# Fitting a minibinder to a YdhG-like domain

The surface covered in this case is a patch of beta strands, bordered by loops and the end of a helix, on a YdhG-like domain-containing protein. It offers hydrophobic side chains, exposed backbone and several polar or charged groups. The binder has 85 residues and meets it mainly through its first helix.

Target sequence: MGTVDDALADLPEPGRSCLRHVVAVARSVAPEATEGVSYGMPALKLDGKPLVGVVAAAKHLSIFPFSPAIVEAVAGRLDGYSLSKGTIRFTAEHPLPDSVVEEIVRRRLAEIRP

Starting binder: NNSGKTPEEKEADQIVIMVDYPTELMDTALEHLKKTGSITAAKKLLKFLRKMAKKTDSPNHKKAILKLIKIFKILVAIVLKKLNQ

The predicted pose of the binder on its target:
């Protein structure tokens, strides 16, 4: 149906279910968000701006908050996860806690609607 | 400006995002090449990076993308050489 849904449908398990759950948590925080593409990445969007993106790589999964400030803000809750300035990496075997995904989305929502 | 982000800070954030995501894609494209022997994903990523370099109005962003293209082409060549062994 949408670009995010289509991208996730093509993934093997367990990554598909894991990323679908992340997207479901994100939608619960931002129910008005739509699906789109931002920087070539499937992403939830709000008010024409990217909210969060999700990527399945060869050996991990990633969430992109589109904000290095958000990665920095939540880094203290992410001991044991691999981070870069704009990316939070995880696996289906070591998923992100729902409360961390919620915080990422709330912080991004506040950046979009200050 | 307000107490949030200046235009300069917003540009810096944009550049990080635009470099970070292509870097994730490079790893994925290289792994695909290693596993399948197909250069299809690598070719698609190069086309994407070249398009980004043409579209960006930021000289610093363009410079970063051109560096990524150069590095990625080297890495692709290394993988292809190993597959040929």
């Amino acid at each position: 149906m949408g670009t995010v849904d289509d991208a996730l449908a093509d993934l093997p398990e367990p990554g598909r279910s894991c990323l679908r759950h992340v997207v479901a948590v994100a939608r619960s925080v931002a129910p008005e968000a739509t699906e789109g593409v931002s920087y070539g990445m499937p992403a939830l969007k709000l008010d024409g701006k990217p909210l969060v993106g999700v990527v399945a790589a060869a050996k991990h999964l990633s969430i992109f908050p589109f904000s290095p400030a958000i990665v920095e803000a939540v880094a203290g809750r992410l001991d044991g996860y691999s981070l870069s300035k704009g990316t939070i990496r995880f696996t289906a075997e070591h998923p992100l806690p729902d409360s961390v995904v919620e915080e990422i989305v709330r912080r991004r929502l506040a950046e979009i609607r200050p | 400006n307000n107490s949030g982000k200046t235009p300069e800070e917003k540009e810096a954030d944009q550049i990080v995002i635009m470099v970070d995501y292509p870097t994730e894609l490079m790893d994925t494209a290289l792994e695909h090449l290693k596993k399948t022997g197909s250069i299809t994903a690598a070719k698609k990523l190069l086309k994407f990076l070249r398009k980004m370099a043409k579209k960006t109005d930021s000289p610093n962003h363009k410079k970063a993308i051109l560096k990524l293209i150069k590095i990625f082409k080297i890495l692709v060549a290394i993988v292809l050489k190993k597959l040929n062994q």

All structures and outcomes here are computed, not measured, with each edit's effect inferred from how a predictive model rates the interface. Each variant is made from, and compared with, the best so far, called the working design. Edits always refer to the binder.

## Y21M

Y21M, in the first helix, is predicted to be harmful. The tyrosine lies against target G40, M41, V55 and F64 and hydrogen-bonds to the G40 backbone. With methionine, the model cannot place the binder reliably. Methionine is hydrophobic but has neither ring nor hydroxyl, suggesting that this site needs more than an oily side chain.

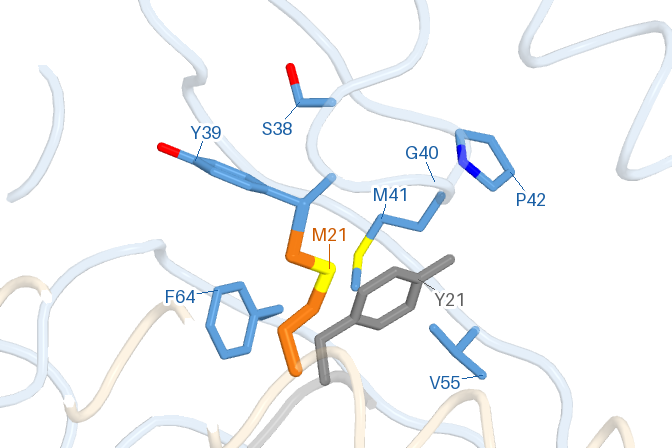
Y21M near target G40, M41, V55 and F64, with the old side chain gray, the new one orange and target residues blue. Throughout, dashed lines are the polar contacts of just the one model drawn; the text follows the consensus of the predictions, so the two can differ.

## Q14N

Q14N, in the same helix, is predicted to be harmless but brings no gain. Glutamine both touches target Y39 and hydrogen-bonds to it. The shorter asparagine keeps only the hydrogen bond, so the extra contact appears dispensable. The working design retains Q14.

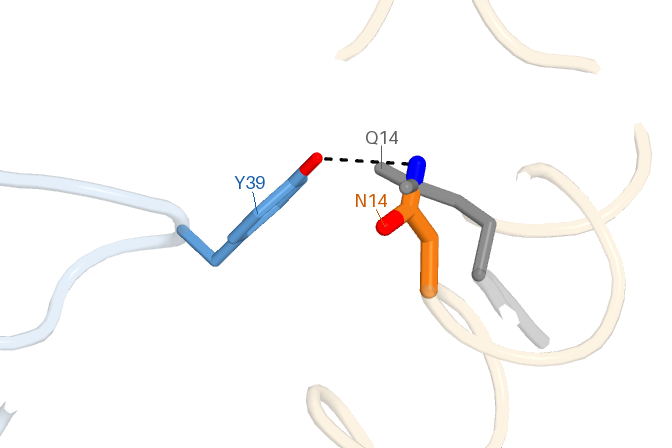
Q14N beside target Y39.

## M18E and D20P

Computed binding goes down with M18E and D20P together, and the binder's position becomes uncertain. M18 had rested on target Y39, while D20 hydrogen-bonded to target S84, G86 and T87. Glutamate brings charge to a hydrophobic contact. Proline cannot make those side-chain hydrogen bonds and tends to disrupt helices. Either edit could be responsible.

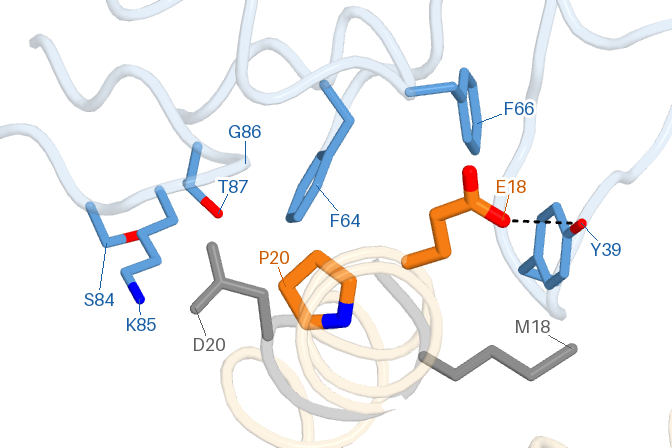
M18E and D20P with target Y39, F64, F66 and the S84–T87 loop.

## D20Y

D20Y underperforms in silico, again without a dependable binding mode. Aspartate's carboxylate accepts hydrogen bonds from the target's S84–T87 loop, including the backbone of G86 and T87. A bulky, neutral tyrosine is probably a poor substitute in this polar niche.

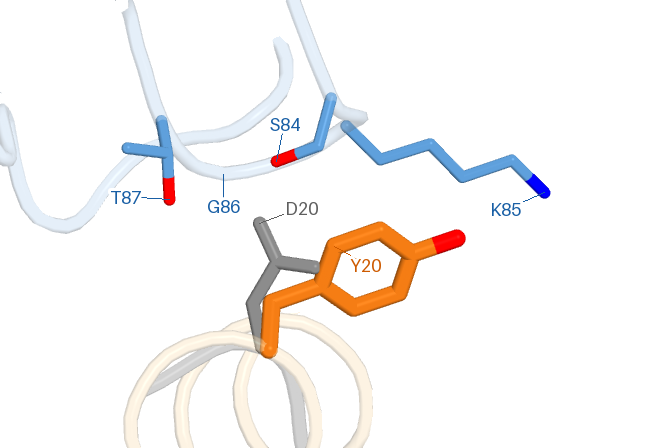
D20Y at target S84, K85, G86 and T87.

## F48M

F48M, in the second helix, leaves predicted binding about level. Phenylalanine covers target G40, whereas methionine makes no lasting contact, and binder Q14 also loses its hydrogen bond to target Y39. Neither interaction seems essential here. F48 stays.

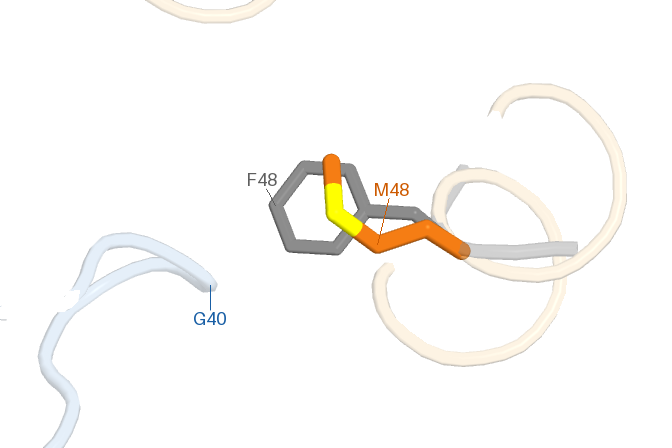
F48M near target G40, with the old binder overlaid on the new pose.

## D20E and F48R

The variant with D20E and F48R scores above the working design and replaces it. The longer E20 keeps hydrogen bonds to target G86 and T87 and reaches the K85 backbone, though the bond to S84 is gone. R48 hydrogen-bonds to the backbone of target G40, where phenylalanine only made contact. Binder V16 leaves target P68. Both new residues suit exposed backbone, and their contributions cannot be separated.

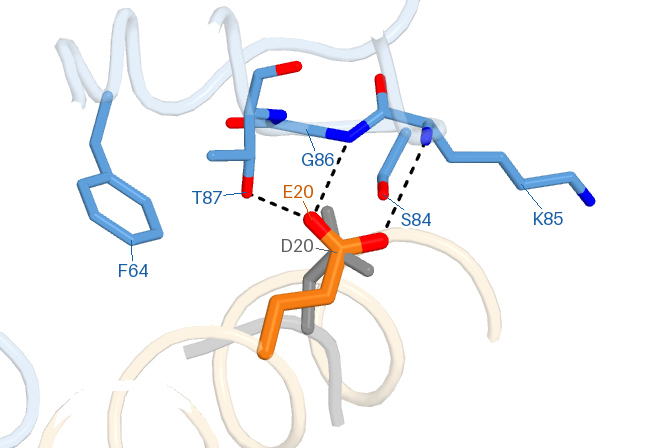
D20E with target F64 and the S84–T87 loop.

## N2E and R48F

Combining N2E with the reversion R48F is expected to enhance affinity greatly, and both are carried forward alongside E20. In the binder's N-terminal loop, N2 had no persistent partner. E2 touches target K49 and forms a salt bridge with target R108, although it also approaches the like-charged E111. F48 trades arginine's hydrogen bond for its earlier contact with target G40.

The binder also shifts: V16 regains target P68, and I17 moves from target P68 to Y39. The salt bridge is a plausible contributor, but the reversion and the new pose could matter as much.

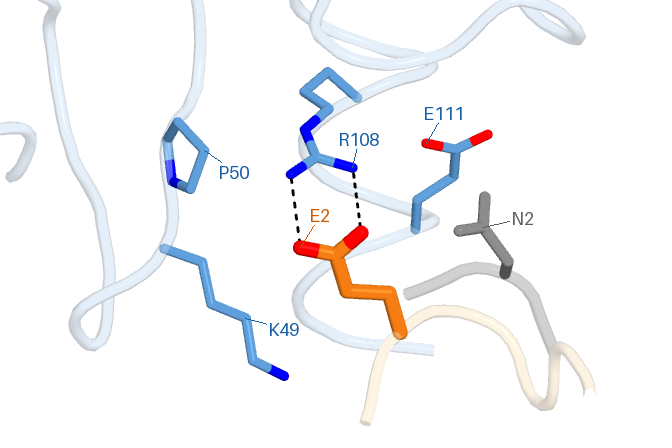
N2E near target K49, R108 and E111, with the old binder overlaid on the new pose.

## E2Y and M18K

Computed binding falls steeply with E2Y and M18K. Y2 abandons target R108 and settles by target P68, A69 and E72. K18 still touches target Y39, but binder Q14 and I17 lose that ring, and V16 loses target P68. Binder D13 gains a salt bridge to target K85, while binder K5 comes near the same positive charge. The thinner hydrophobic contact may explain the drop, which cannot be assigned to one edit.

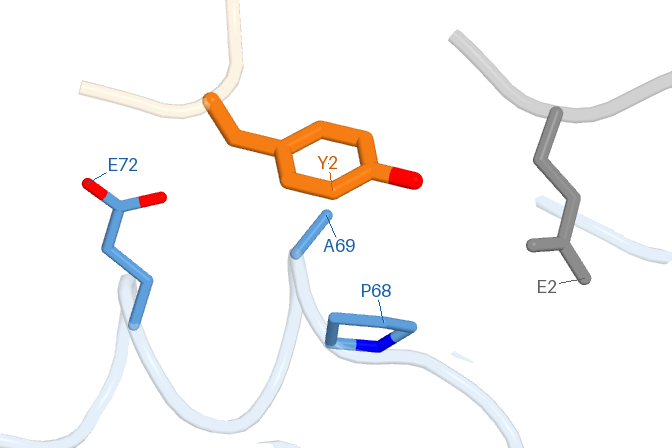
E2Y beside target P68, A69 and E72, with the old binder overlaid on the new pose.

## N1Y and D13M

N1Y with D13M scores far below the working design. N1 only grazed target K49, and Y1 finds no regular partner. In the first helix, M13 touches target P68 just as aspartate did. Elsewhere, binder E2 loses its salt bridge and V16 its contact with target P68. The edited residues' own contacts do little to explain so large a decline.

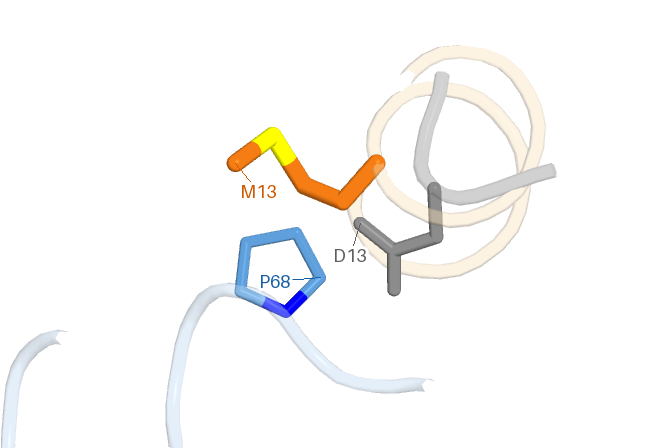
D13M against target P68.

## S3K and E24W

Together, S3K and E24W are predicted to be very harmful, and no trustworthy pose emerges. The backbone of S3 had hydrogen-bonded to that of target E111. E24, in the first helix, hydrogen-bonded to target H60 and S62, lay against F64 and paired with R89. Tryptophan is much larger and cannot form that salt bridge, making it the likelier cause, though it is not tested alone.

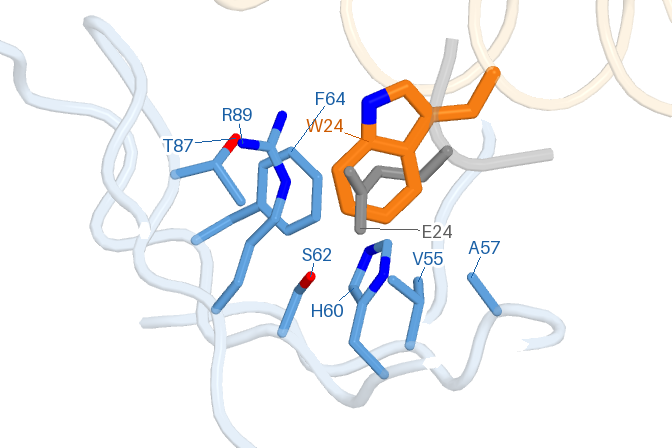
E24W among target H60, S62, F64 and R89.

## S3A and V16T

S3A with V16T is expected to reduce affinity sharply. A3 lacks the backbone bond to target E111, and neighboring E2 loses target R108. Threonine, valine's polar look-alike, keeps target K85 but not P68. Binder I17 moves from target Y39 to P68 and K85, and D13 pairs with K85. Small substitutions thus accompany a broad rearrangement, with no clear single cause.

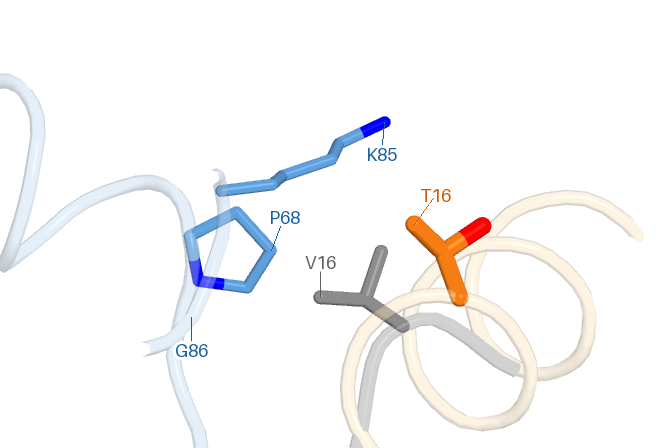
V16T near target P68, K85 and G86.

## P22Y

P22Y outperforms the working design in silico and takes its place. The first-helix proline made no consistent contact with the target. Tyrosine leans on target Y39 and hydrogen-bonds to its backbone, although binder I17 loses Y39 and V16 loses target P68. The gain probably comes from these new interactions, and removing proline may also steady the helix.

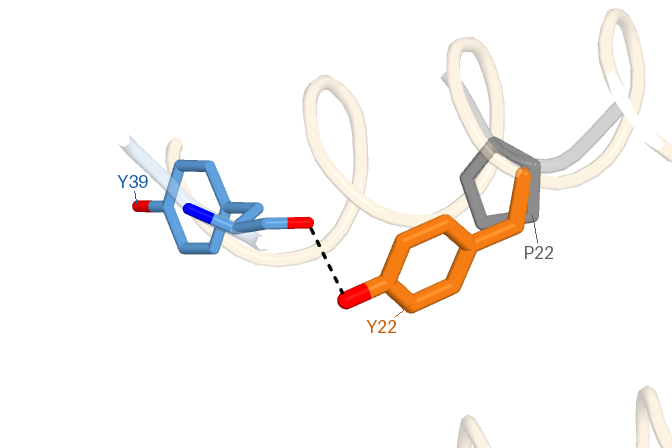
P22Y beside target Y39.

## Y21H

Predicted binding goes down with Y21H. Histidine still touches target M41 and F64, but gives up G40 and V55 and turns to Y39, hydrogen-bonding to its backbone. Binder H61 also engages target Y39, while E24 loses target F64. The smaller, more polar ring apparently cannot span the site as tyrosine does.

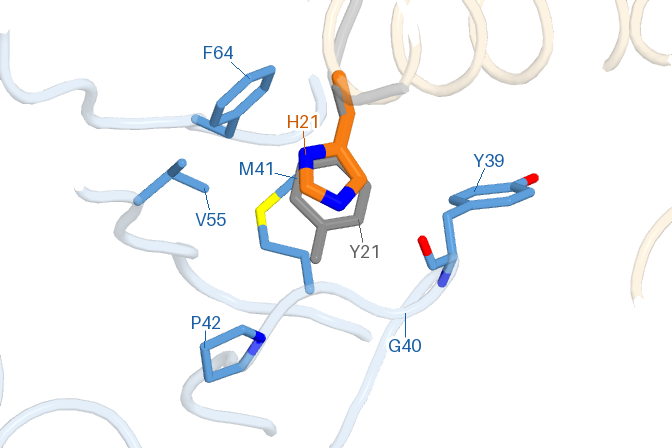
Y21H among target Y39, G40, M41, V55 and F64.

## Y21M and Y22F

Y21M with Y22F underperforms heavily in silico. M21 contacts target Y39, M41, F64 and F66, but not G40 or V55. F22 stays against target Y39. Both backbone hydrogen bonds disappear with the hydroxyls, as does binder T28's bond to target A58. Hydrophobic contact alone seems insufficient, although the earlier result for Y21M leaves the share due to Y22F unknown.

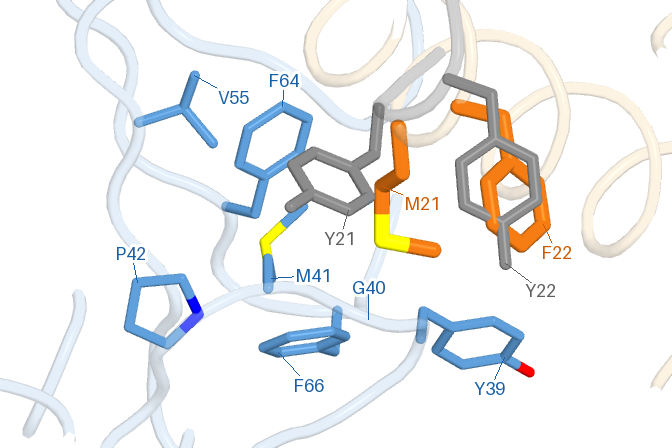
Y21M and Y22F with target Y39, G40, M41, F64 and F66.

## E20S

E20S is expected to reduce affinity. Glutamate hydrogen-bonds to the backbone of target K85, G86 and T87 and to the T87 side chain, whereas serine merely touches G86. Binder Y21 also loses its bond to target G40, and added contacts from V16 and I17 do not compensate. Together with D20Y, this suggests that the loop prefers a carboxylate.

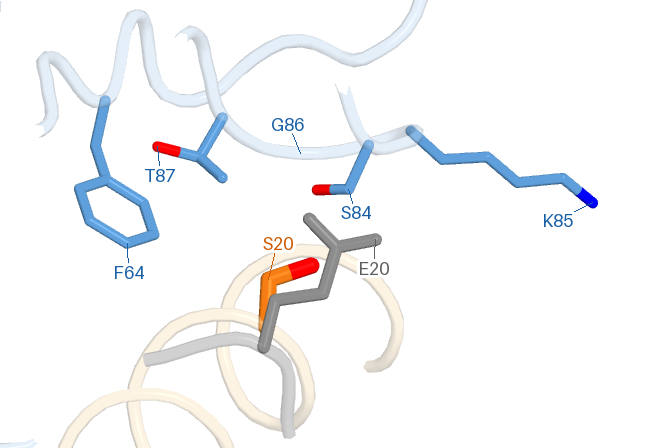
E20S at the target's S84–T87 loop.

## E2R and M52Q

E2R with M52Q is predicted to be harmless, without improving the working design, and is not kept. By now E2 has no stable target contact, and neither does R2. In the second helix, M52 and Q52 both just brush target Y39 and G40. Tolerance of this charge reversal suggests that the earlier salt bridge to target R108 is not essential here.

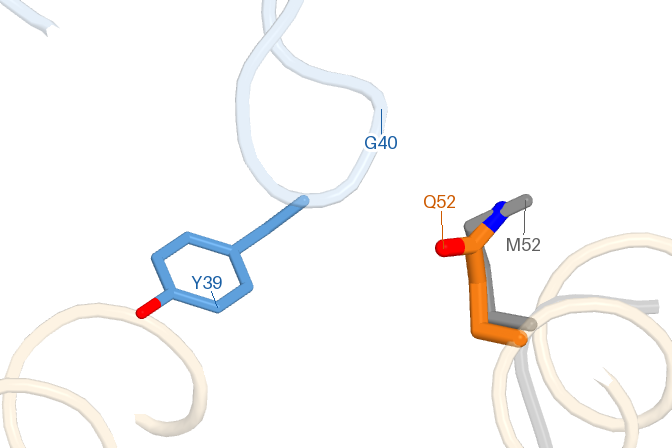
M52Q near target Y39 and G40.

## What the target wants

The best design carries N2E, D20E and P22Y. It scores far above the starting binder, and its modelled interface is confident.

Final binder: NESGKTPEEKEADQIVIMVEYYTELMDTALEHLKKTGSITAAKKLLKFLRKMAKKTDSPNHKKAILKLIKIFKILVAIVLKKLNQ

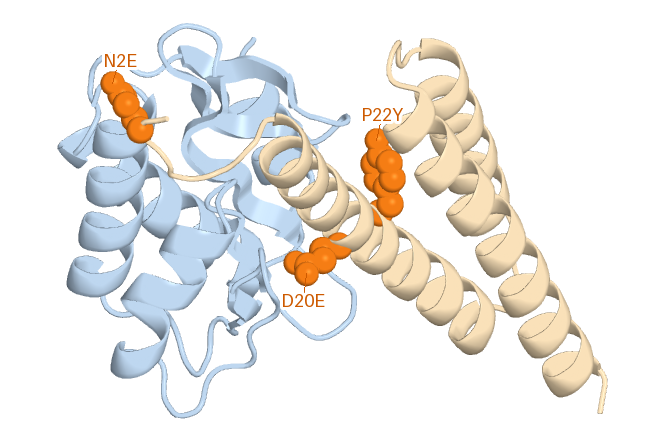
The final complex, with the target pale blue, the binder pale orange and side chains that differ from the start as orange spheres.

The predictions favor a first helix that combines aromatic contact with hydrogen bonds to exposed target backbone. Binder position 21 favors tyrosine, which spans target M41, V55 and F64 and bonds to G40. Another tyrosine at 22 engages target Y39. Position 20 favors a carboxylate, glutamate in the best design, for the target's K85–T87 backbone. Binder E24 complements target H60, S62 and R89, though the evidence for it comes from a paired edit.

Around this core, binder V16, I17 and M18 supply hydrophobic contact with target K85, F66 and Y39, respectively. Binder positions 14, 48 and 52 tolerate the modest substitutions tried, and position 2 eventually tolerates a charge reversal.

The predictions argue against methionine or histidine at 21, against tyrosine or serine at 20 and, less directly, against proline at 20 or tryptophan at 24. Extra contacts around the edges are not expected to make up for losing the central hydrogen bonds.